Antibody substitutions against a Rhizobium radiobacter phosphopantetheine-binding protein

The target was a phosphopantetheine-binding protein from Rhizobium radiobacter, possibly a single domain of it.

Target sequence: MDFVEPKTATQIKVAKIWSEVLSIGPVGLDDDFFELGGDSFDATRVLTRVKEEFSKPLSFRNLVEAPVLRDFSRLIAV

Starting antibody Fv, numbered sequentially along each chain: VH: QVQLKESGPDLVQPSQTLSLTCTVSGFSATSQAFHWVRQPPGKGLEWVGTLRASGTPNYNSALKSRLSISRDTSKNQVFLKLSSLETEDTAMYYCTRLYYNKETPEIYGYWGQGTSVTVSS VL: DIQMTQTTSSLSASLGDRVTFSCRASQDVKDSVNWYQQKPDGTVKLLIFYAELLASGVPSRFSGSGSGTDYSLTIANLEQEDFATYFCQQEYDESPTFGSGTKLEIK

Backbone model:
């Protein structure tokens, strides 16, 4: 899977959140949260950070149904 | 079928180090977080710590100075070490993990049966 | 630490009844609340993940609801196997905490 660089402000912020929560290098737009090794504990940390950064009431189901960074970022962007 | 089984000594003395092992069977290829939870007699559940999928531990702040959580992936084992034991560390100790299967989709909460530890002089 | 308060230590109910367990967080926990069942032999089982998501193998008579600081677990049509202790847990912050538990006893 080739790295696709985040472009929008939201994508960049979300990629940073995932990278920090998962303790991994740069996260690309086509990366899947669970394929990167994310678990339920990591998911709650991501959702907490997203709620704090963006004031969005996203749930675990939202991440599960849109686990690719590009798709998850769309749920945040309005 | 994923199973978790805790093992270790059932009686230890104060000031000693507790060493517990969680043995995982039926493990999937996906790296997963593991948690340790304890329950003192007649009391509720207390989170002890988490070993993240990355291998980074996260500890209960009250226990952090005495606590070490690690794993041996070649043996499918997760370890808990709690040093400078006190009688208040007497508890049932559980290992647990949550697993999400994105194909079905289903959430599974796997818990071991627990292992009883008594800290007594 | 975020406190999870289950003010009721025990409930009595009959087979076929509907019961609701309550749990209150000391701050908004953004739906990051799980519910667990502990049988008398000490075995623990996840019932509800993230306020409302039913775990695999859990009967549909179990349901979770709530938001903000107030969360509930409901069991409809109580069966013999449901007489156990129920704990809520928050996973909102880096120090997950459990409620003290509510024991469900047969009337």
């Amino acid at each position: 899977m080739d790295f696709v660089e985040p472009k929008t402000a939201t994508q960049i912020k979300v990629a940073k959140i995932w990278s920090e929560v998962l303790s991994i290098g740069p996260v690309g737009l086509d990366d899947d949260f669970f394929e990167l090794g994310g678990d339920s504990f990591d998911a709650t940390r991501v959702l907490t950070r997203v709620k704090e950064e963006f004031s969005k009431p996203l749930s675990f189901r939202n991440l599960v149904e849109a686990p690719v960074l590009r798709d998850f970022s769309r749920l945040i962007a309005v | 079928q994923v199973q978790l089984k805790e093992s270790g000594p059932d009686l230890v003395q104060p000031s000693q180090t507790l060493s517990l092992t969680c043995t995982v069977s039926g493990f999937s290829a996906t790296s997963q977080a593991f948690h340790w939870v304890r329950q003192p007699p007649g009391k509720g559940l207390e989170w002890v710590g988490t070993l993240r999928a990355s291998g980074t531990p996260n500890y209960n702040s009250a226990l952090k100075s005495r606590l070490s959580i690690s794993r041996d992936t070649s043996k499918n084992q997760v370890f808990l070490k709690l040093s400078s034991l006190e009688t208040e560390d007497t508890a049932m100790y559980y290992c647990t993990r949550l697993y999400y299967n994105k194909e079905t989709p289903e959430i599974y909460g796997y818990w071991g049966q627990g292992t009883s530890v008594t800290v007594s002089s | 630490d975020i406190q999870m308060t289950q003010t009721t230590s025990s409930l009595s109910a009959s087979l076929g009844d509907r019961v609701t367990f309550s749990c209150r967080a000391s701050q908004d926990v953004k739906d990051s609340v799980n519910w667990y069942q502990q049988k008398p032999d000490g075995t623990v089982k996840l019932l509800i993940f993230y306020a409302e998501l039913l775990a695999s193998g859990v009967p549909s008579r179990f349901s979770g609801s709530g938001s903000g600081t107030d969360y509930s677990l409901t069991i409809a049509n109580l069966e013999q196997e449901d007489f156990a202790t129920y704990f809520c847990q928050q996973e909102y912050d880096e120090s997950p905490t459990f409620g003290s538990g509510t024991k469900l006893e047969i009337k």

All structures and changes in binding described here were predicted by computation, and none was measured.

Trial 1 changed L:lysine 30 to aspartate and L:tyrosine 50 to glutamine (L: marks the antibody's light chain and H: its heavy chain; target residues have no prefix). Predicted affinity was about the same, so the starting design stayed. In CDR-L1, L:Lys30 had packed against Lys51 and hydrogen-bonded to it through its backbone, whereas aspartate only grazed Leu58. In CDR-L2, L:Tyr50 had touched Thr44, Leu47, Ser59 and Phe60 and hydrogen-bonded to Lys51; glutamine kept only Phe60. The contacts did not explain why these losses were tolerated.

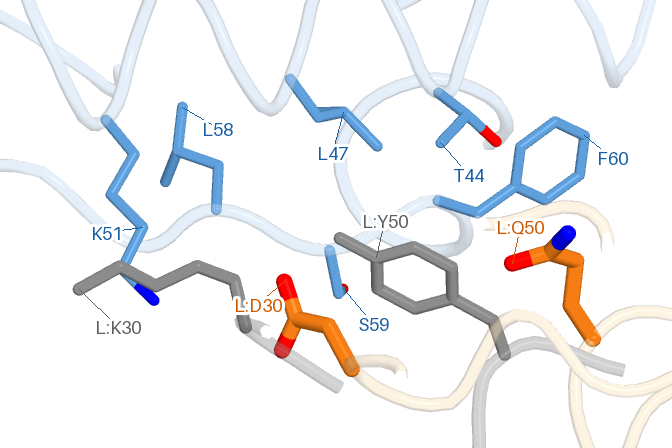
L:Tyr50 to glutamine and L:Lys30 to aspartate near Lys51 and Phe60, with old side chains gray, new ones orange and target residues blue. Only one of the repeated predictions is pictured each time, with dashes for its possible hydrogen bonds; the description keeps to bonds found in a majority of the models.

Trial 2 changed H:serine 54 to glycine and L:leucine 53 to valine. Predicted affinity held level, and neither was kept. The CDR-H2 serine had only brushed Leu22 and Ser23, while glycine made a backbone-to-backbone hydrogen bond with Leu22, and H:Thr56 gained a bond to Ser23. The shorter valine lost the leucine's packing on Phe60, which may have offset those gains.

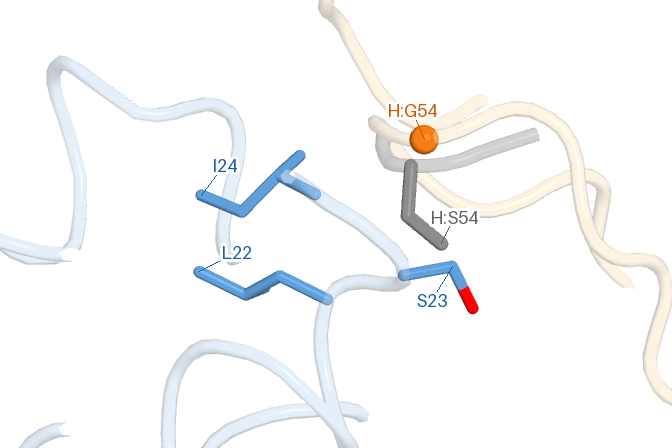
H:Ser54 to glycine beside Leu22, Ser23 and Ile24, with the old binder laid onto the new pose.

Trial 3 changed H:alanine 33 to tyrosine and L:glutamate 94 to serine. Predicted affinity decreased, and no reliable binding pose emerged. H:Ala33 in CDR-H1 had made a backbone hydrogen bond to Asp39, and L:Glu94 in CDR-L3 a salt bridge with Arg45. Crowding by the ring or loss of the charge pair could have been responsible.

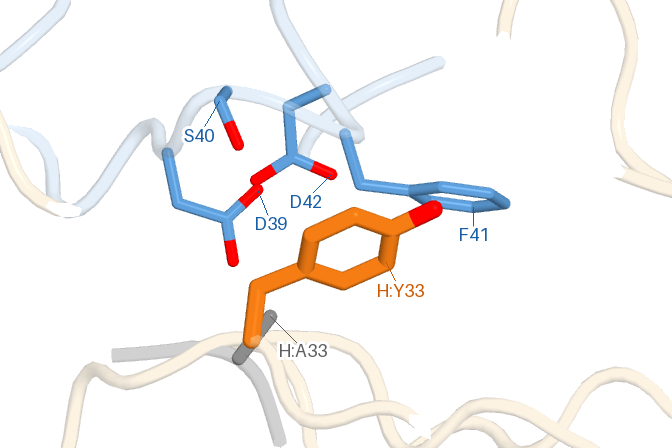
H:Ala33 to tyrosine near Asp39 and Phe41, laid onto the earlier pose.

Trial 4, H:tyrosine 100 to arginine with L:tyrosine 92 to phenylalanine, decreased predicted affinity and left the pose uncertain. H:Tyr100 in CDR-H3 had rested on Phe34, Phe60 and Val64, a hydrophobic patch likely to suit a charged group poorly. L:Tyr92 had packed on Thr48 and bonded to Arg45 through its backbone, both of which phenylalanine could in principle do. Arginine was thus the likelier cause, though it was not tested alone.

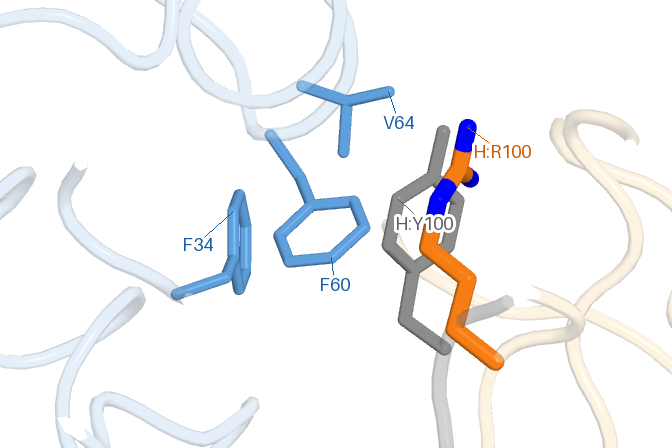
H:Tyr100 to arginine by Phe34, Phe60 and Val64, laid onto the earlier pose.

Trial 5 changed L:serine 32 to leucine and L:phenylalanine 49 to methionine. The result was a decrease in predicted affinity, without a dependable pose. L:Ser32 had sat at the edge of Thr44, perhaps with too little room for leucine. The framework residue L:Phe49 had packed on Ser40 and Phe60, and flexible methionine may have held that surface less well.

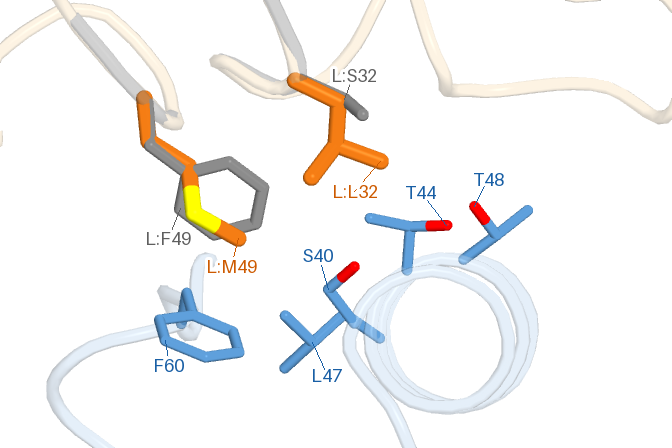
L:Phe49 to methionine and L:Ser32 to leucine near Ser40, Thr44 and Phe60, laid onto the earlier pose.

Trial 6 changed only L:aspartate 31 to tyrosine, and predicted affinity decreased. The variant could not be placed with confidence. Aspartate had made only marginal contact with Lys51, so direct contacts explained little, but a negative charge near that lysine, or a smaller side chain, may have mattered.

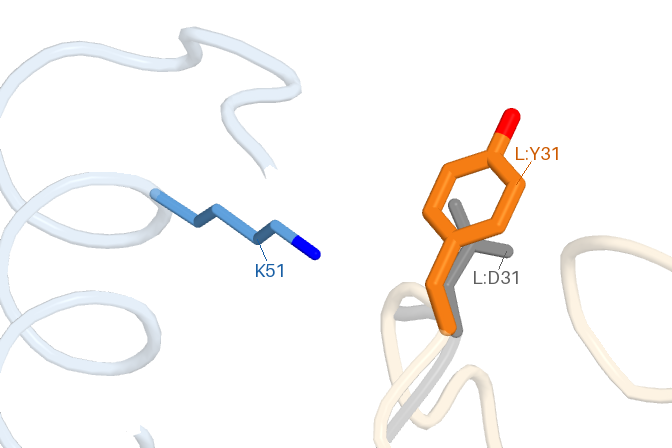
L:Asp31 to tyrosine near Lys51, laid onto the earlier pose.

Trial 7 paired H:glutamine 32 to asparagine with L:leucine 53 to arginine. Predicted affinity decreased and the pose was unreliable, leaving the starting design as the best design so far. H:Gln32 had lightly touched Asp39, and L:Leu53 had packed on Phe60. Since valine had been tolerated at L:53 in trial 2, a positive charge near Arg61 seemed a likelier problem than lost packing, although asparagine could not be excluded.

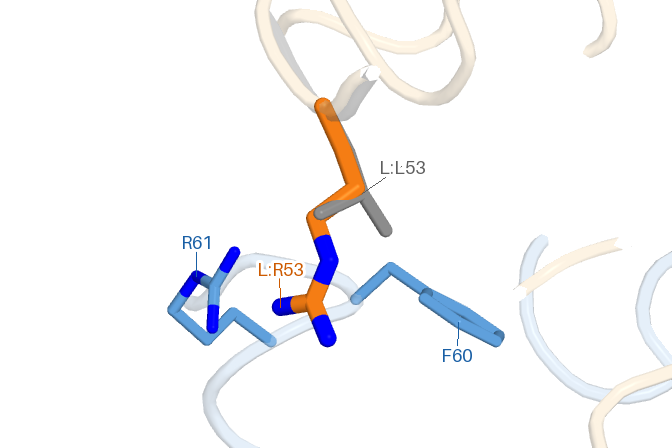
L:Leu53 to arginine near Phe60 and Arg61, laid onto the earlier pose.

Trial 8 changed H:serine 54 to asparagine and L:tyrosine 50 to phenylalanine. Predicted affinity increased, and this became the best design so far. Asparagine turned a glancing contact into a hydrogen bond with Ser23. Phenylalanine gave up Thr44 and the bond to Lys51 but stayed on Leu47, Ser59 and Phe60, a largely nonpolar surface suited to a plain ring. Either substitution could have supplied the gain.

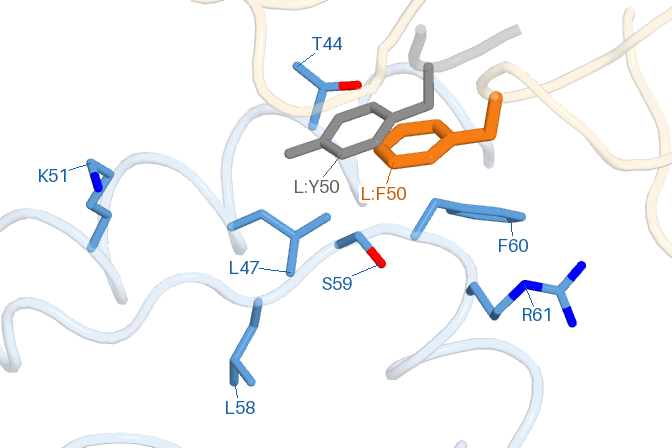
L:Tyr50 to phenylalanine near Leu47, Lys51, Ser59 and Phe60.

Trial 9 changed H:serine 31 to tryptophan and L:aspartate 31 to glutamate. Predicted affinity hardly moved, and neither was adopted. Serine had skimmed Gly37, and tryptophan found no stable partner. Aspartate had just reached Ser59, while the longer glutamate formed a salt bridge with Lys51. That gain may have been cancelled by the loss of contacts from H:His35 to Phe41, H:Arg52 to Val21 and H:Asn54 to Ser23.

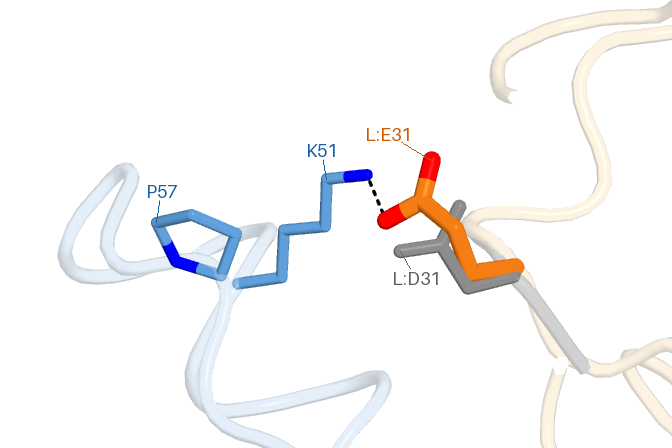
L:Asp31 to glutamate near Lys51 and Pro57, with the old binder laid onto the new pose.

Trial 10 changed only L:phenylalanine 49 to isoleucine. Predicted affinity increased greatly, making this the best design so far. Isoleucine kept Phe60 but let go of Ser40, and the antibody shifted on the target. H:His35 traded packing on Phe41 for a hydrogen bond to Asp39, H:Leu98 gained packing on Asp39, and H:Ala53 met Gly37. H:Asn54 lost its bond to Ser23, and H:Tyr100 its packing on Val64. The compact, branched side chain probably let the antibody sit better against the target's Gly37 to Asp39 loop.

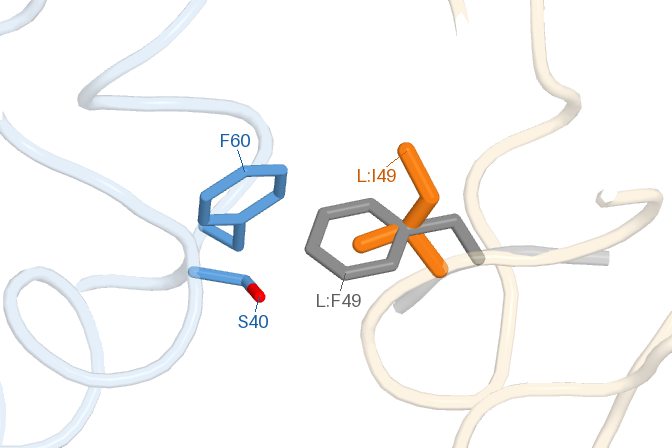
L:Phe49 to isoleucine beside Ser40 and Phe60.

Trial 11, H:tyrosine 100 to phenylalanine, left predicted affinity essentially unchanged and was not kept. In the shifted pose, tyrosine had packed on Phe34 and Pro67 and hydrogen-bonded to the Val64 backbone; phenylalanine packed on Phe34, Phe60 and Val64. H:Arg52 gained a salt bridge to Asp39 as H:His35 and H:Leu98 lost that residue. The ring appeared to matter more than its hydroxyl.

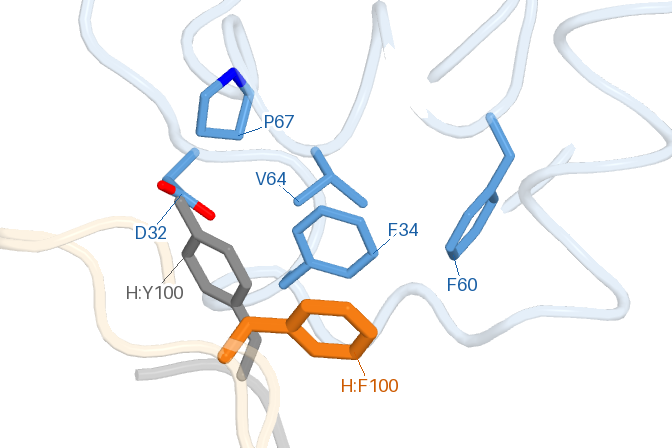
H:Tyr100 to phenylalanine among Phe34, Phe60, Val64 and Pro67.

Trial 12 changed H:leucine 98 to proline, which decreased predicted affinity and was set aside. This CDR-H3 leucine had packed on Asp39 and Ser40, whereas proline held no lasting contact. H:Ala33 and H:His35 also lost Asp39, and new packing on Ser40, Phe41 and Thr44 did not compensate. Proline's constrained backbone may have distorted the base of the loop.

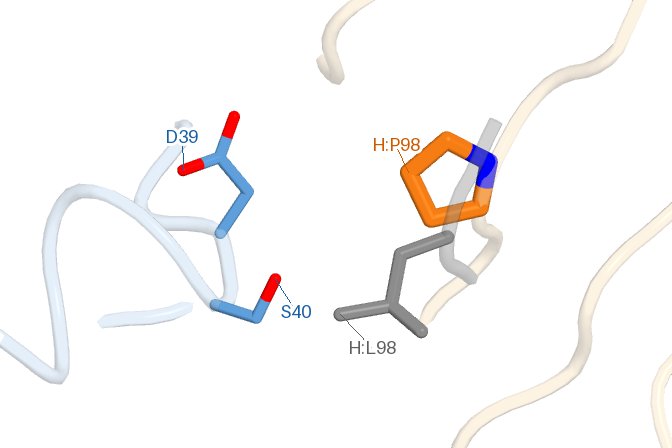
H:Leu98 to proline near Asp39 and Ser40.

Trial 13 combined H:tyrosine 100 to phenylalanine with L:glutamate 94 to leucine. Predicted affinity showed no real change, and the trial 10 design stayed. The ring kept only Phe34, which H:Ile107 stopped touching. L:Glu94 was by then packing on Phe41 instead of pairing with Arg45, and leucine did the same, suggesting that the charge was dispensable in this pose.

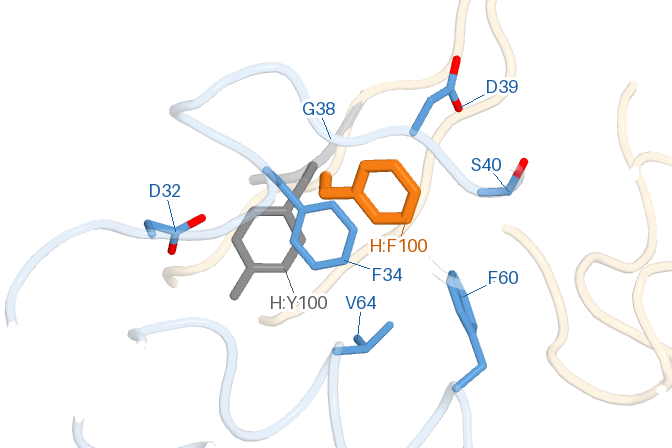
H:Tyr100 to phenylalanine near Phe34, Phe60 and Val64.

Trial 14 changed H:asparagine 58 to tyrosine and L:glutamate 91 to isoleucine. Predicted affinity decreased, so both were dropped. H:Asn58 in CDR-H2 had no persistent contact, and tyrosine merely brushed Arg45. In CDR-L3, isoleucine replaced a hydrogen bond to Ser40 with packing on Ser40 and Phe41. H:His35 and L:Pro96 also gained Phe41, while L:Glu94 lost it. Ser40 may have needed a polar partner more than added packing, though the two substitutions were not separated.

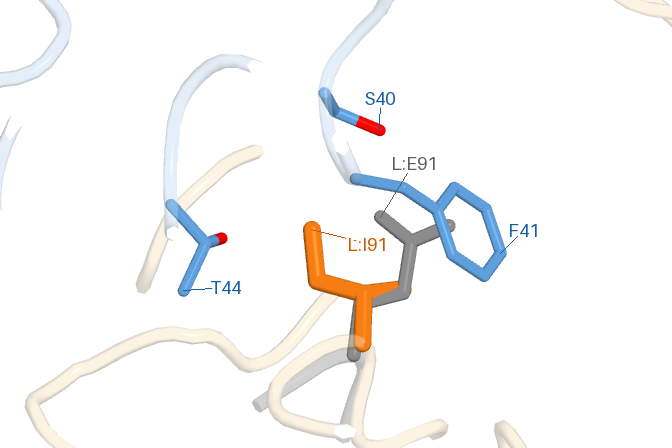
L:Glu91 to isoleucine near Ser40, Phe41 and Thr44.

Trial 15 changed H:leucine 98 to isoleucine and L:phenylalanine 50 to histidine. With an increase in predicted affinity, it became the best design so far. L:Phe50 had packed on Thr44, Leu47 and Phe60; histidine kept Phe60 and used its polar ring to hydrogen-bond to Thr44. L:Glu52 gained a salt bridge with Arg61, H:Tyr100 reached Phe60 and H:Arg52 packed on Phe41. The new polar contacts plausibly helped, but neither substitution was isolated. Like proline, H:Ile98 made no stable contact, and H:Ala33 and H:His35 again lost Asp39, so those losses alone probably did not explain trial 12.

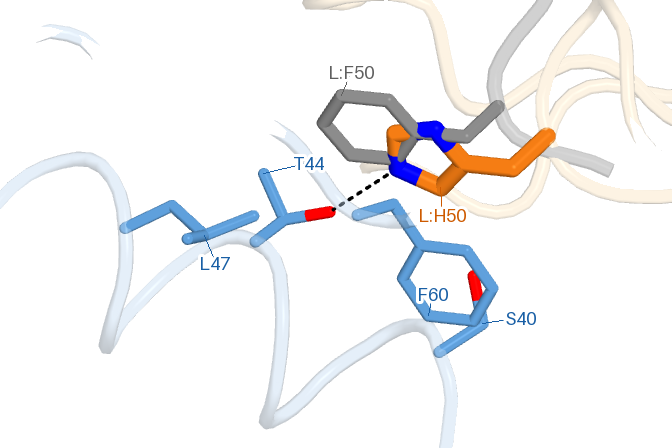
L:Phe50 to histidine near Thr44, Leu47 and Phe60.

Trial 16 changed H:serine 31 to histidine. Predicted affinity remained much the same, and the serine stayed. It had hydrogen-bonded to the Glu35 backbone, whereas histidine only skirted Glu35, Leu36 and Gly37. New packing of H:Pro105 on Glu65 and L:Glu91 on Ser40 may have made up the difference.

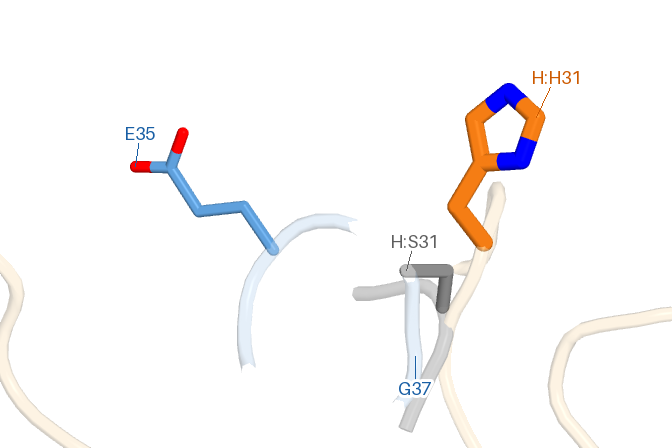
H:Ser31 to histidine near Glu35 and Gly37.

The best design overall came from trial 15. It differed from the start at H:Asn54, H:Ile98, L:Ile49 and L:His50, with a confidently modelled interface and a large increase in predicted affinity.

Final design: VH: QVQLKESGPDLVQPSQTLSLTCTVSGFSATSQAFHWVRQPPGKGLEWVGTLRANGTPNYNSALKSRLSISRDTSKNQVFLKLSSLETEDTAMYYCTRIYYNKETPEIYGYWGQGTSVTVSS VL: DIQMTQTTSSLSASLGDRVTFSCRASQDVKDSVNWYQQKPDGTVKLLIIHAELLASGVPSRFSGSGSGTDYSLTIANLEQEDFATYFCQQEYDESPTFGSGTKLEIK

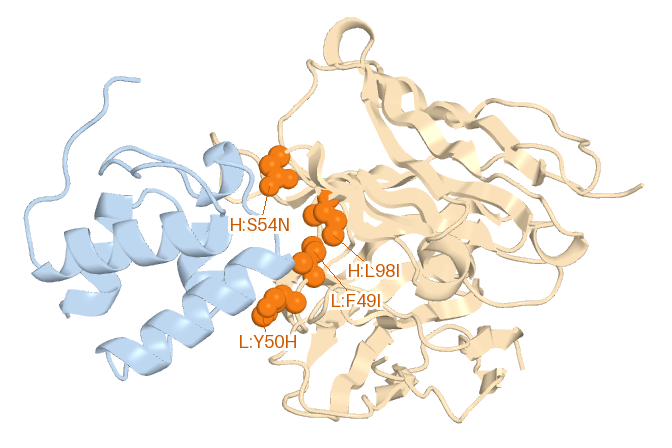
The whole final complex, with the target pale blue, the binder pale orange and side chains that differ from the start as orange spheres.

The predictions favored nonpolar cover for the target's Phe34, Phe60 and Val64: an aromatic ring at H:100, supported by H:Ile107, L:Leu53 and a compact isoleucine at L:49, the clearest single gain. They also favored a ring at L:50, with histidine able both to pack on Phe60 and to join L:Ser32 in bonding to Thr44. Phe41 was covered by H:Arg52 and L:Glu94, where leucine also served, and L:Tyr92 held Thr44 and Arg45. Complementary charges completed the interface, with H:Lys102 at Glu35, H:Arg52 at Asp42 and L:Glu52 at Arg61, while H:Ser31 and H:Gln32 bonded to the target's backbone.

The predictions argued against proline at H:98 and tyrosine at L:31. From paired substitutions, and so less firmly, they discouraged arginine at H:100 or L:53, added bulk at H:33 or L:32, and a nonpolar residue at L:91. Extra contacts were no guarantee of higher predicted affinity; the largest step came from a smaller side chain that appeared to reseat the whole antibody.